# Side-chain swaps in a minibinder against a Mycobacteriales HMA domain

An exposed isoleucine at the end of a helix was the landmark of this site on the target, an HMA domain-containing protein from Mycobacteriales. Acidic side chains lay on one side of it, and a short loop leading into a strand lay on the other. All structures here were predicted, and every binding outcome was inferred from them rather than measured.

Target sequence: MSTKNYQVEGLTCENGAASVEDEISIVPGAQGVDIDVENGRIAVTGEGFSDDDIIKAVELAGCKVIPN

Starting binder, 93 residues: HASPVERALRKEERRNIEYILTLQTIITSIRALGKFSPILQQMLINAIEKYSGDKEGIAAAKAAKTHEQLMAAGKAALRNAFKKKKAKRRALA

The two are predicted to dock like this:
Amino acid sequence: MSTKNYQVEGLTCENGAASVEDEISIVPGAQGVDIDVENGRIAVTGEGFSDDDIIKAVELAGCKVIPN
Amino acid sequence: HASPVERALRKEERRNIEYILTLQTIITSIRALGKFSPILQQMLINAIEKYSGDKEGIAAAKAAKTHEQLMAAGKAALRNAFKKKKAKRRALA
Repeated sequence: MSTKNYQVEGLTCENGAASVEDEISIVPGAQGVDIDVENGRIAVTGEGFSDDDIIKAVELAGCKVIPN
Repeated sequence: HASPVERALRKEERRNIEYILTLQTIITSIRALGKFSPILQQMLINAIEKYSGDKEGIAAAKAAKTHEQLMAAGKAALRNAFKKKKAKRRALA
């Protein structure tokens, strides 16, 4: 069980956050999603999910993961 | 020694994790197929019946006639499963 944080561009409103949550929820191994719209951060909790799968899910929702 | 309440909460959490993984598998298969499948529809119905029993979720899955409707029903079921897990984490924290 681990939590990973992602900085995201394009998180603008409740509809954008809901779309990101929906797409991340489909990622195998994701068990929890917490979104901080004000700071553009997403915390994904689970086991066996990969950064690539999260990046793809965020892109499908219309947003982009920013490299830290 | 975990209390009976604590043991029941851990069993329910494992069951909910199994539900989430099952839904993720079914929804991924629906998306990969790209068209409506009565087989995947029945798998979704069966999963909701087995783990959740959410009558509204079952009705939505049964009513789906298009790929998009079936995807939406699956996403809604998954969203509800995530809400229940999040609420329990907060209650335990």

The binder faced the target with helices 1 and 4. Its Gln24, Ile27, Lys75 and Leu78 surrounded that isoleucine, target Ile26, while its Phe82 lay across the loop and strand. Basic binder side chains paired with target Asp22, Glu23 and Asp34. Each candidate was made from the best design so far and compared with it.

## L78Q

Binder Leu78, on helix 4, rested against target Ser25 and Ile26. Swapping it for glutamine was predicted to be neutral, so the starting design stayed in place.

Gln78 still touched Ser25 and formed a hydrogen bond to its backbone, but lost Ile26. Binder Gln24 also picked up contact with target Val27. The new interactions may have roughly repaid the lost hydrophobic packing.

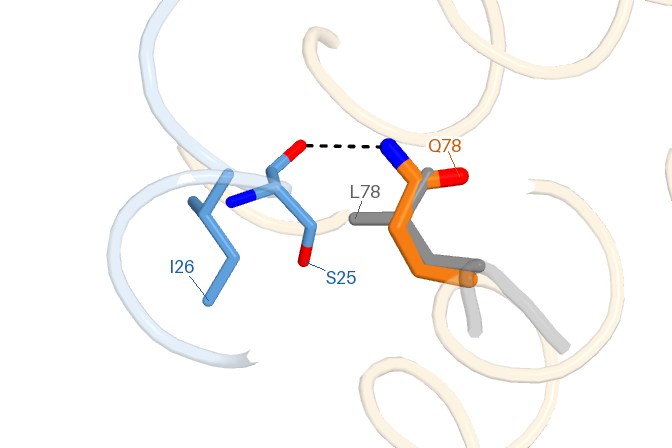
L78Q beside target Ser25 and Ile26, with the old side chain in gray, the new one in orange and target residues in blue. Dashes in these pictures mark polar contacts in a single prediction; some don't hold up in repeat predictions, and the text doesn't count them.

## A2P/L21K

Binder Ala2 sat in a loop with no lasting target contact, and Leu21 on helix 1 only grazed target Gly29. With proline and lysine in their places, the candidate scored above the start, and both swaps were carried forward.

Neither new residue held a steady contact, so the interface did not explain the gain. Proline restricts the backbone, and lysine adds positive charge that might suit an acidic target, but neither swap was tested alone.

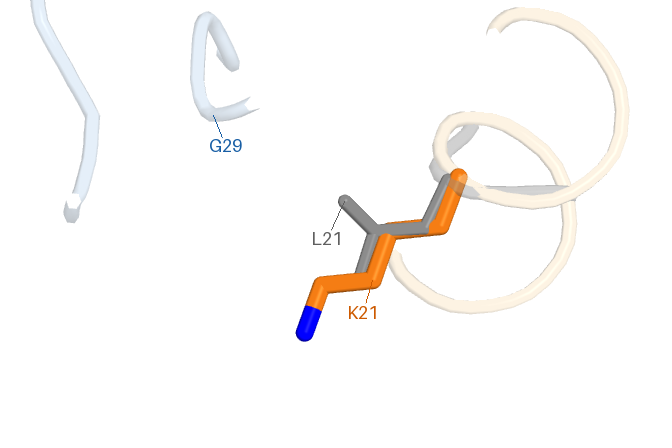
The L21K swap near target Gly29.

## K88V

Lys88, on binder helix 4, had no regular partner on the target and was changed to valine. Predicted affinity increased, making this the best design so far.

Val88 did not engage the target either, and the contacts offered no reason for the improvement.

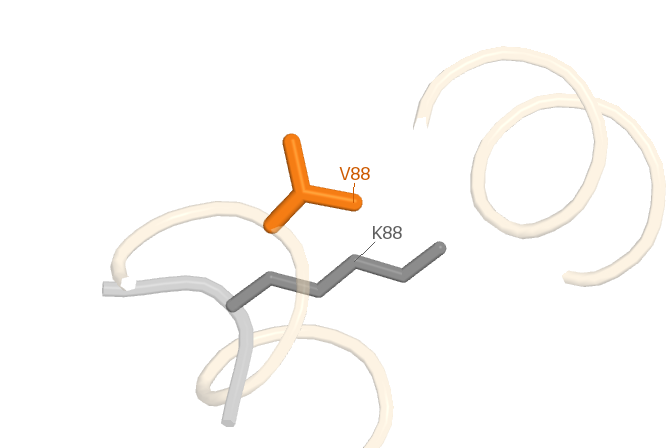
The K88V swap, with no target residue near enough to be drawn.

## K85L

About a turn back along helix 4, binder Lys85 leaned on target Gln31. Leucine at this position was predicted to be beneficial and was kept.

Leu85 preserved the Gln31 contact, while binder Arg89 gained a hydrogen bond to Gln31 and packing against target Met1. A nonpolar side chain can cover the methylene groups of glutamine without bringing a charge along. Removing that charge may also have let nearby Arg89 settle differently.

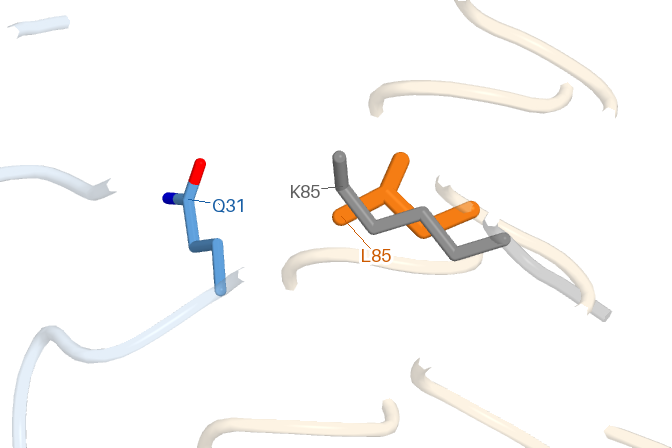
The K85L swap next to target Gln31.

## Q24M/L78A

Binder Gln24, on helix 1, hydrogen-bonded to the backbone of target Ser25, Val27 and Ala30 and touched Ile26, while binder Leu78 covered Ser25 and Ile26. They became methionine and alanine, respectively. This candidate scored far below the best design so far and was dropped.

The binder could no longer be placed on the target with confidence, so no new contacts could be assigned. Methionine lacks the amide that lets glutamine satisfy exposed backbone at a helix end, and alanine fills much less space than leucine. Either loss, or both together, could have been responsible.

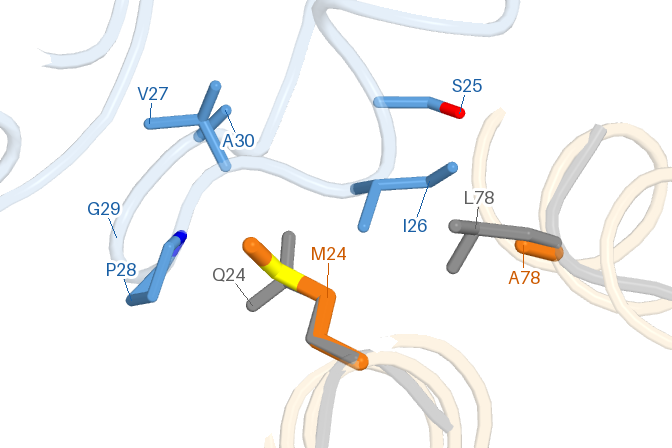
Q24M/L78A laid onto the earlier design's pose, with target residues Ser25 through Ala30.

## K86R

Lys86 on binder helix 4 formed a salt bridge with target Asp34. Replacing it with arginine left predicted affinity about where it was, and lysine was retained.

Arg86 kept the salt bridge and added a hydrogen bond to the backbone of target Val33. Either positive side chain apparently served, perhaps because an exposed hydrogen bond largely replaces one already made to water.

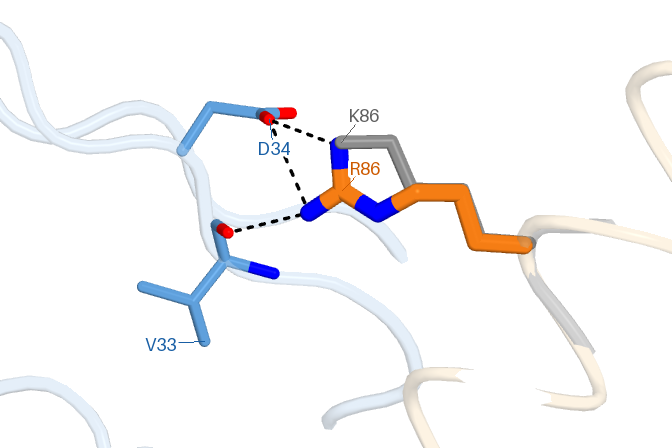
The K86R swap with target Val33 and Asp34.

## I27G

Binder Ile27 reached from helix 1 to target Ile26, and a swap to glycine removed its side chain entirely. The candidate scored about level with the best design so far and was not adopted.

Gly27 hardly reached Ile26, but other contacts appeared: binder Gln24 with target Val27, binder Thr28 with target Pro28, and binder Met71 with Ile26. These neighbours plausibly made up for the missing side chain.

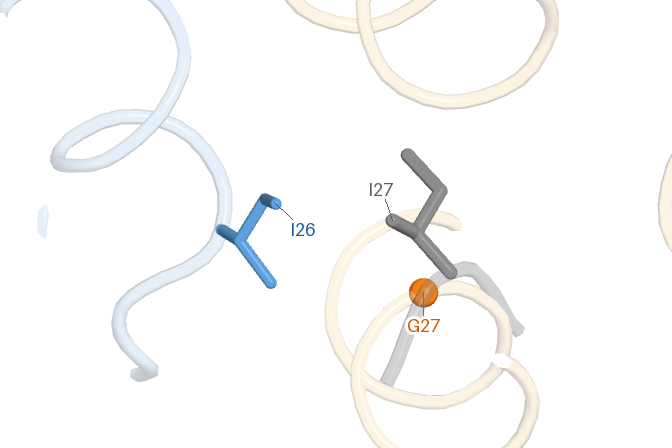
The I27G swap facing target Ile26.

## L85I/K86R

This candidate put isoleucine in place of binder Leu85, which lay against target Gln31, and arginine in place of Lys86, the partner of target Asp34. The pair was predicted to be neutral, and neither swap was kept.

Ile85 only brushed Gln31, while binder Arg89 gained packing there. Arg86 again reached both Asp34 and the backbone of target Val33. Each position kept its chemical character, which probably explained the small effect.

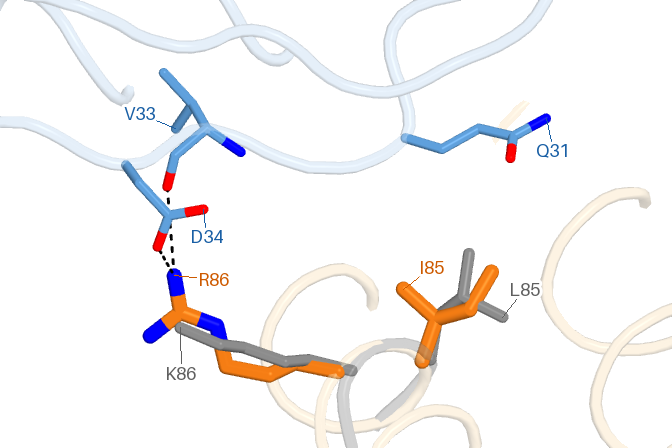
L85I/K86R alongside target Gln31, Val33 and Asp34.

## F82M

Phe82, on binder helix 4, spread over target Ser25, Ala30, Gln31, Gly32 and Val33. With methionine there, the design was expected to bind about as well, and phenylalanine stayed.

Met82 touched only Ser25 and Gln31. A flexible hydrophobic side chain over that part of the patch seemed sufficient, despite its smaller footprint.

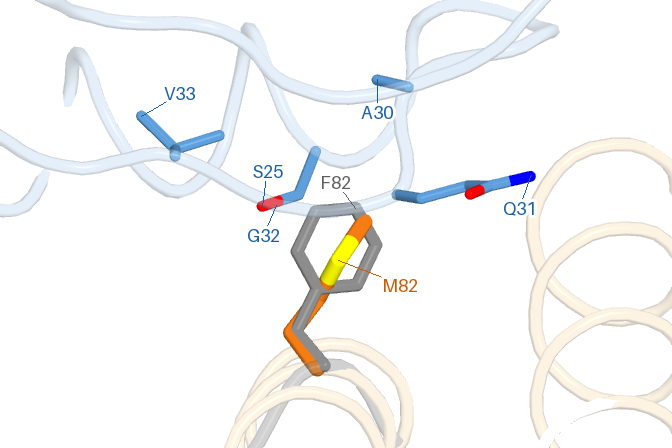
The F82M swap with target Ser25 and Ala30 through Val33.

## R31E

Binder Arg31, on helix 1, made a salt bridge with target Glu23, and glutamate reversed its charge. Predicted affinity decreased, so the swap was discarded.

Glu31 sat close to Glu23, putting two negative groups where opposite charges had been. Loss of the salt bridge was the likely cost, possibly with repulsion adding to it.

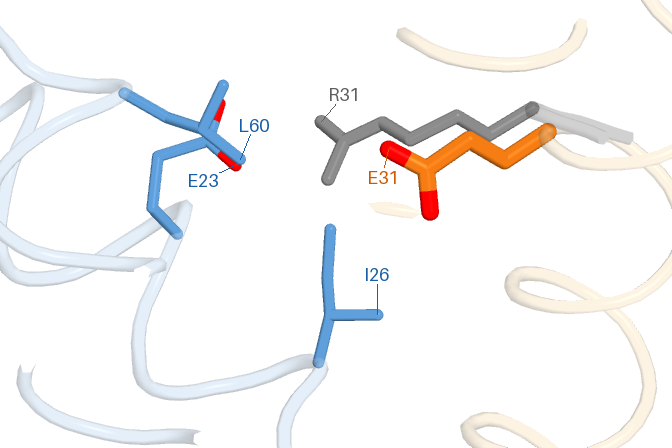
The R31E swap with target Glu23, Ile26 and Leu60.

## L85I

Binder Leu85, in contact with target Gln31, was changed to isoleucine, this time alone. Predicted binding was essentially unchanged, and leucine remained.

As in the paired candidate, Ile85 made only glancing contact with Gln31, and binder Arg89 gained packing against it. The earlier benefit at position 85 may therefore have owed more to replacing lysine with something nonpolar than to the exact shape of leucine.

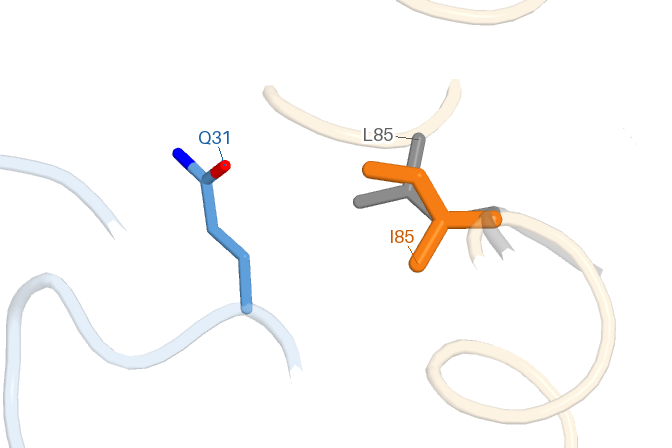
The L85I swap beside target Gln31.

## R31H

Histidine replaced binder Arg31, the salt-bridge partner of target Glu23. This swap was predicted to be deleterious and was not carried forward.

His31, shorter and mostly uncharged at neutral pH, made no persistent target contact. Since both histidine and glutamate scored below arginine, losing the salt bridge appeared costly even without a repelling charge.

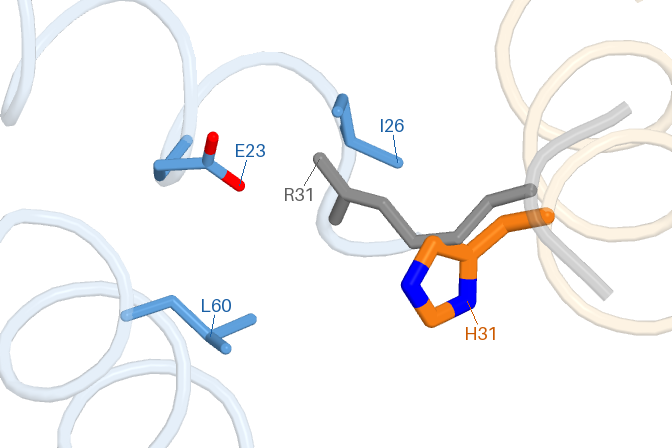
The R31H swap with target Glu23, Ile26 and Leu60.

## T28G

Thr28 on binder helix 1 just skimmed target Ile26. The glycine candidate scored on a par with the best design so far, which kept its threonine.

Gly28 had no stable contact with the target. The threonine had probably contributed too little at the rim of the interface for its removal to register.

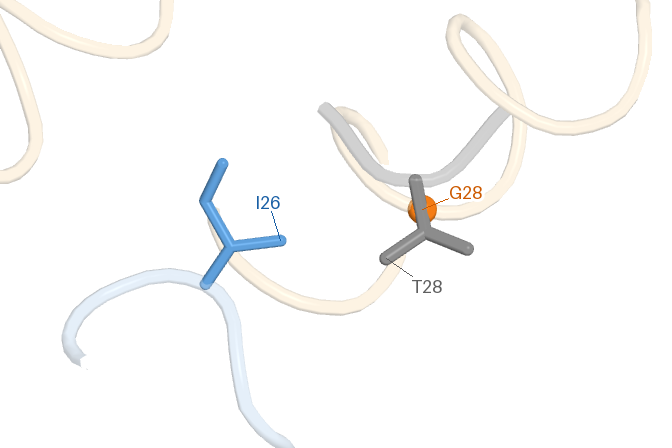
The T28G swap near target Ile26.

## F82W

Binder Phe82, lying over target Ser25 and Ala30 through Val33, was enlarged to tryptophan. The result was expected to be a weaker binder and was set aside.

Trp82 kept those contacts and also reached target Ile24, but the salt bridge between binder Lys86 and target Asp34 disappeared. The larger ring may have shifted helix 4 against the strand. Together with the methionine result, this suggested that the position tolerated a slimmer side chain more readily than a bulkier one.

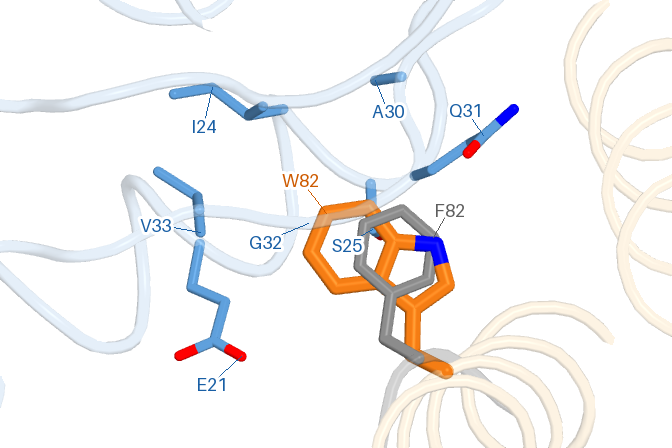
The F82W swap with target Glu21, Ile24, Ser25 and Ala30 through Val33.

## A63G/F82M

Binder Ala63, on helix 3 and without a steady target partner, became glycine, while Phe82 over the target's loop and strand became methionine. The combination was predicted to be neutral and was not retained.

Gly63 stayed out of the interface, and Met82 again touched target Ser25 and Gln31. The match with F82M alone implied that the glycine had little effect.

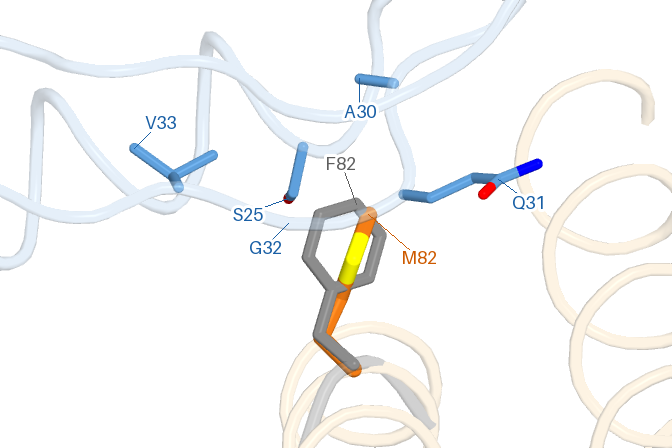
The F82M swap of this pair, with target Ser25 and Ala30 through Val33.

## F82M/K84A

Methionine again replaced binder Phe82 on its patch from target Ser25 to the strand, and alanine replaced Lys84, a helix 4 residue with no consistent target contact. Predicted affinity held about steady, leaving the best design so far unchanged.

Met82 rested on Ser25 and Gln31, and Ala84 found no partner. Unlike the charge at position 31, the one at position 84 seemed dispensable.

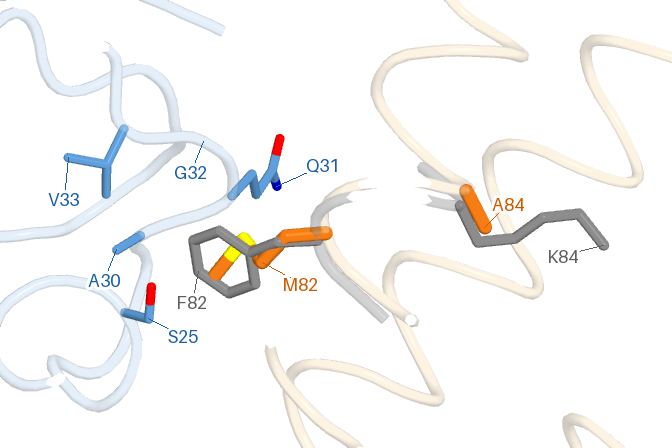
F82M/K84A with target Ser25 and Ala30 through Val33.

## The resulting design and what the target favored

The overall best design carried A2P/L21K/K85L/K88V. It scored far above the start, and its interface was predicted with confidence.

Final sequence: HPSPVERALRKEERRNIEYIKTLQTIITSIRALGKFSPILQQMLINAIEKYSGDKEGIAAAKAAKTHEQLMAAGKAALRNAFKKLKAVRRALA

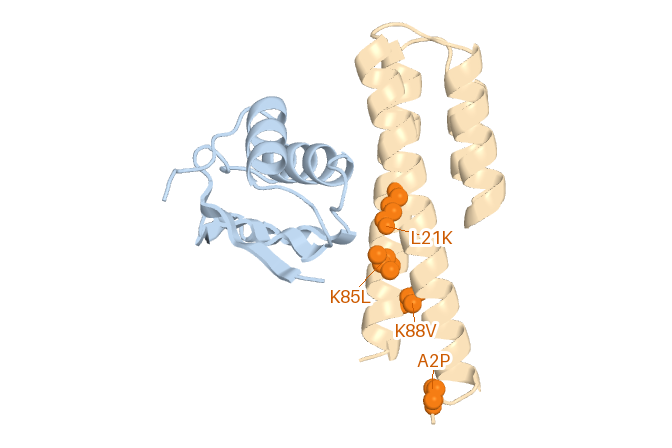
The whole final complex, with the target in pale blue, the binder in pale orange and side chains that differ from the start as orange spheres.

Around target Ile26, the predictions favored keeping binder Gln24 on the exposed backbone together with a substantial side chain at position 78, where leucine and glutamine scored alike. Binder positions 27 and 28 each tolerated glycine. The gains from A2P/L21K and K88V came without steady target contacts and remained unexplained.

Along the loop and strand, the predictions favored phenylalanine or methionine at binder position 82, and leucine or isoleucine over lysine at 85, with Arg89 nearby to hydrogen-bond to target Gln31. Opposite the acidic residues, they favored arginine at 31 for target Glu23 and accepted lysine or arginine at 86 for target Asp34. Binder Lys75 and Arg79 also paired with target Glu23 and Asp22, respectively, but were never varied.

The changes to avoid, by these predictions, were giving up the positive charge at position 31, enlarging position 82 to tryptophan and, above all, removing the Gln24 amide and the bulk of Leu78 together.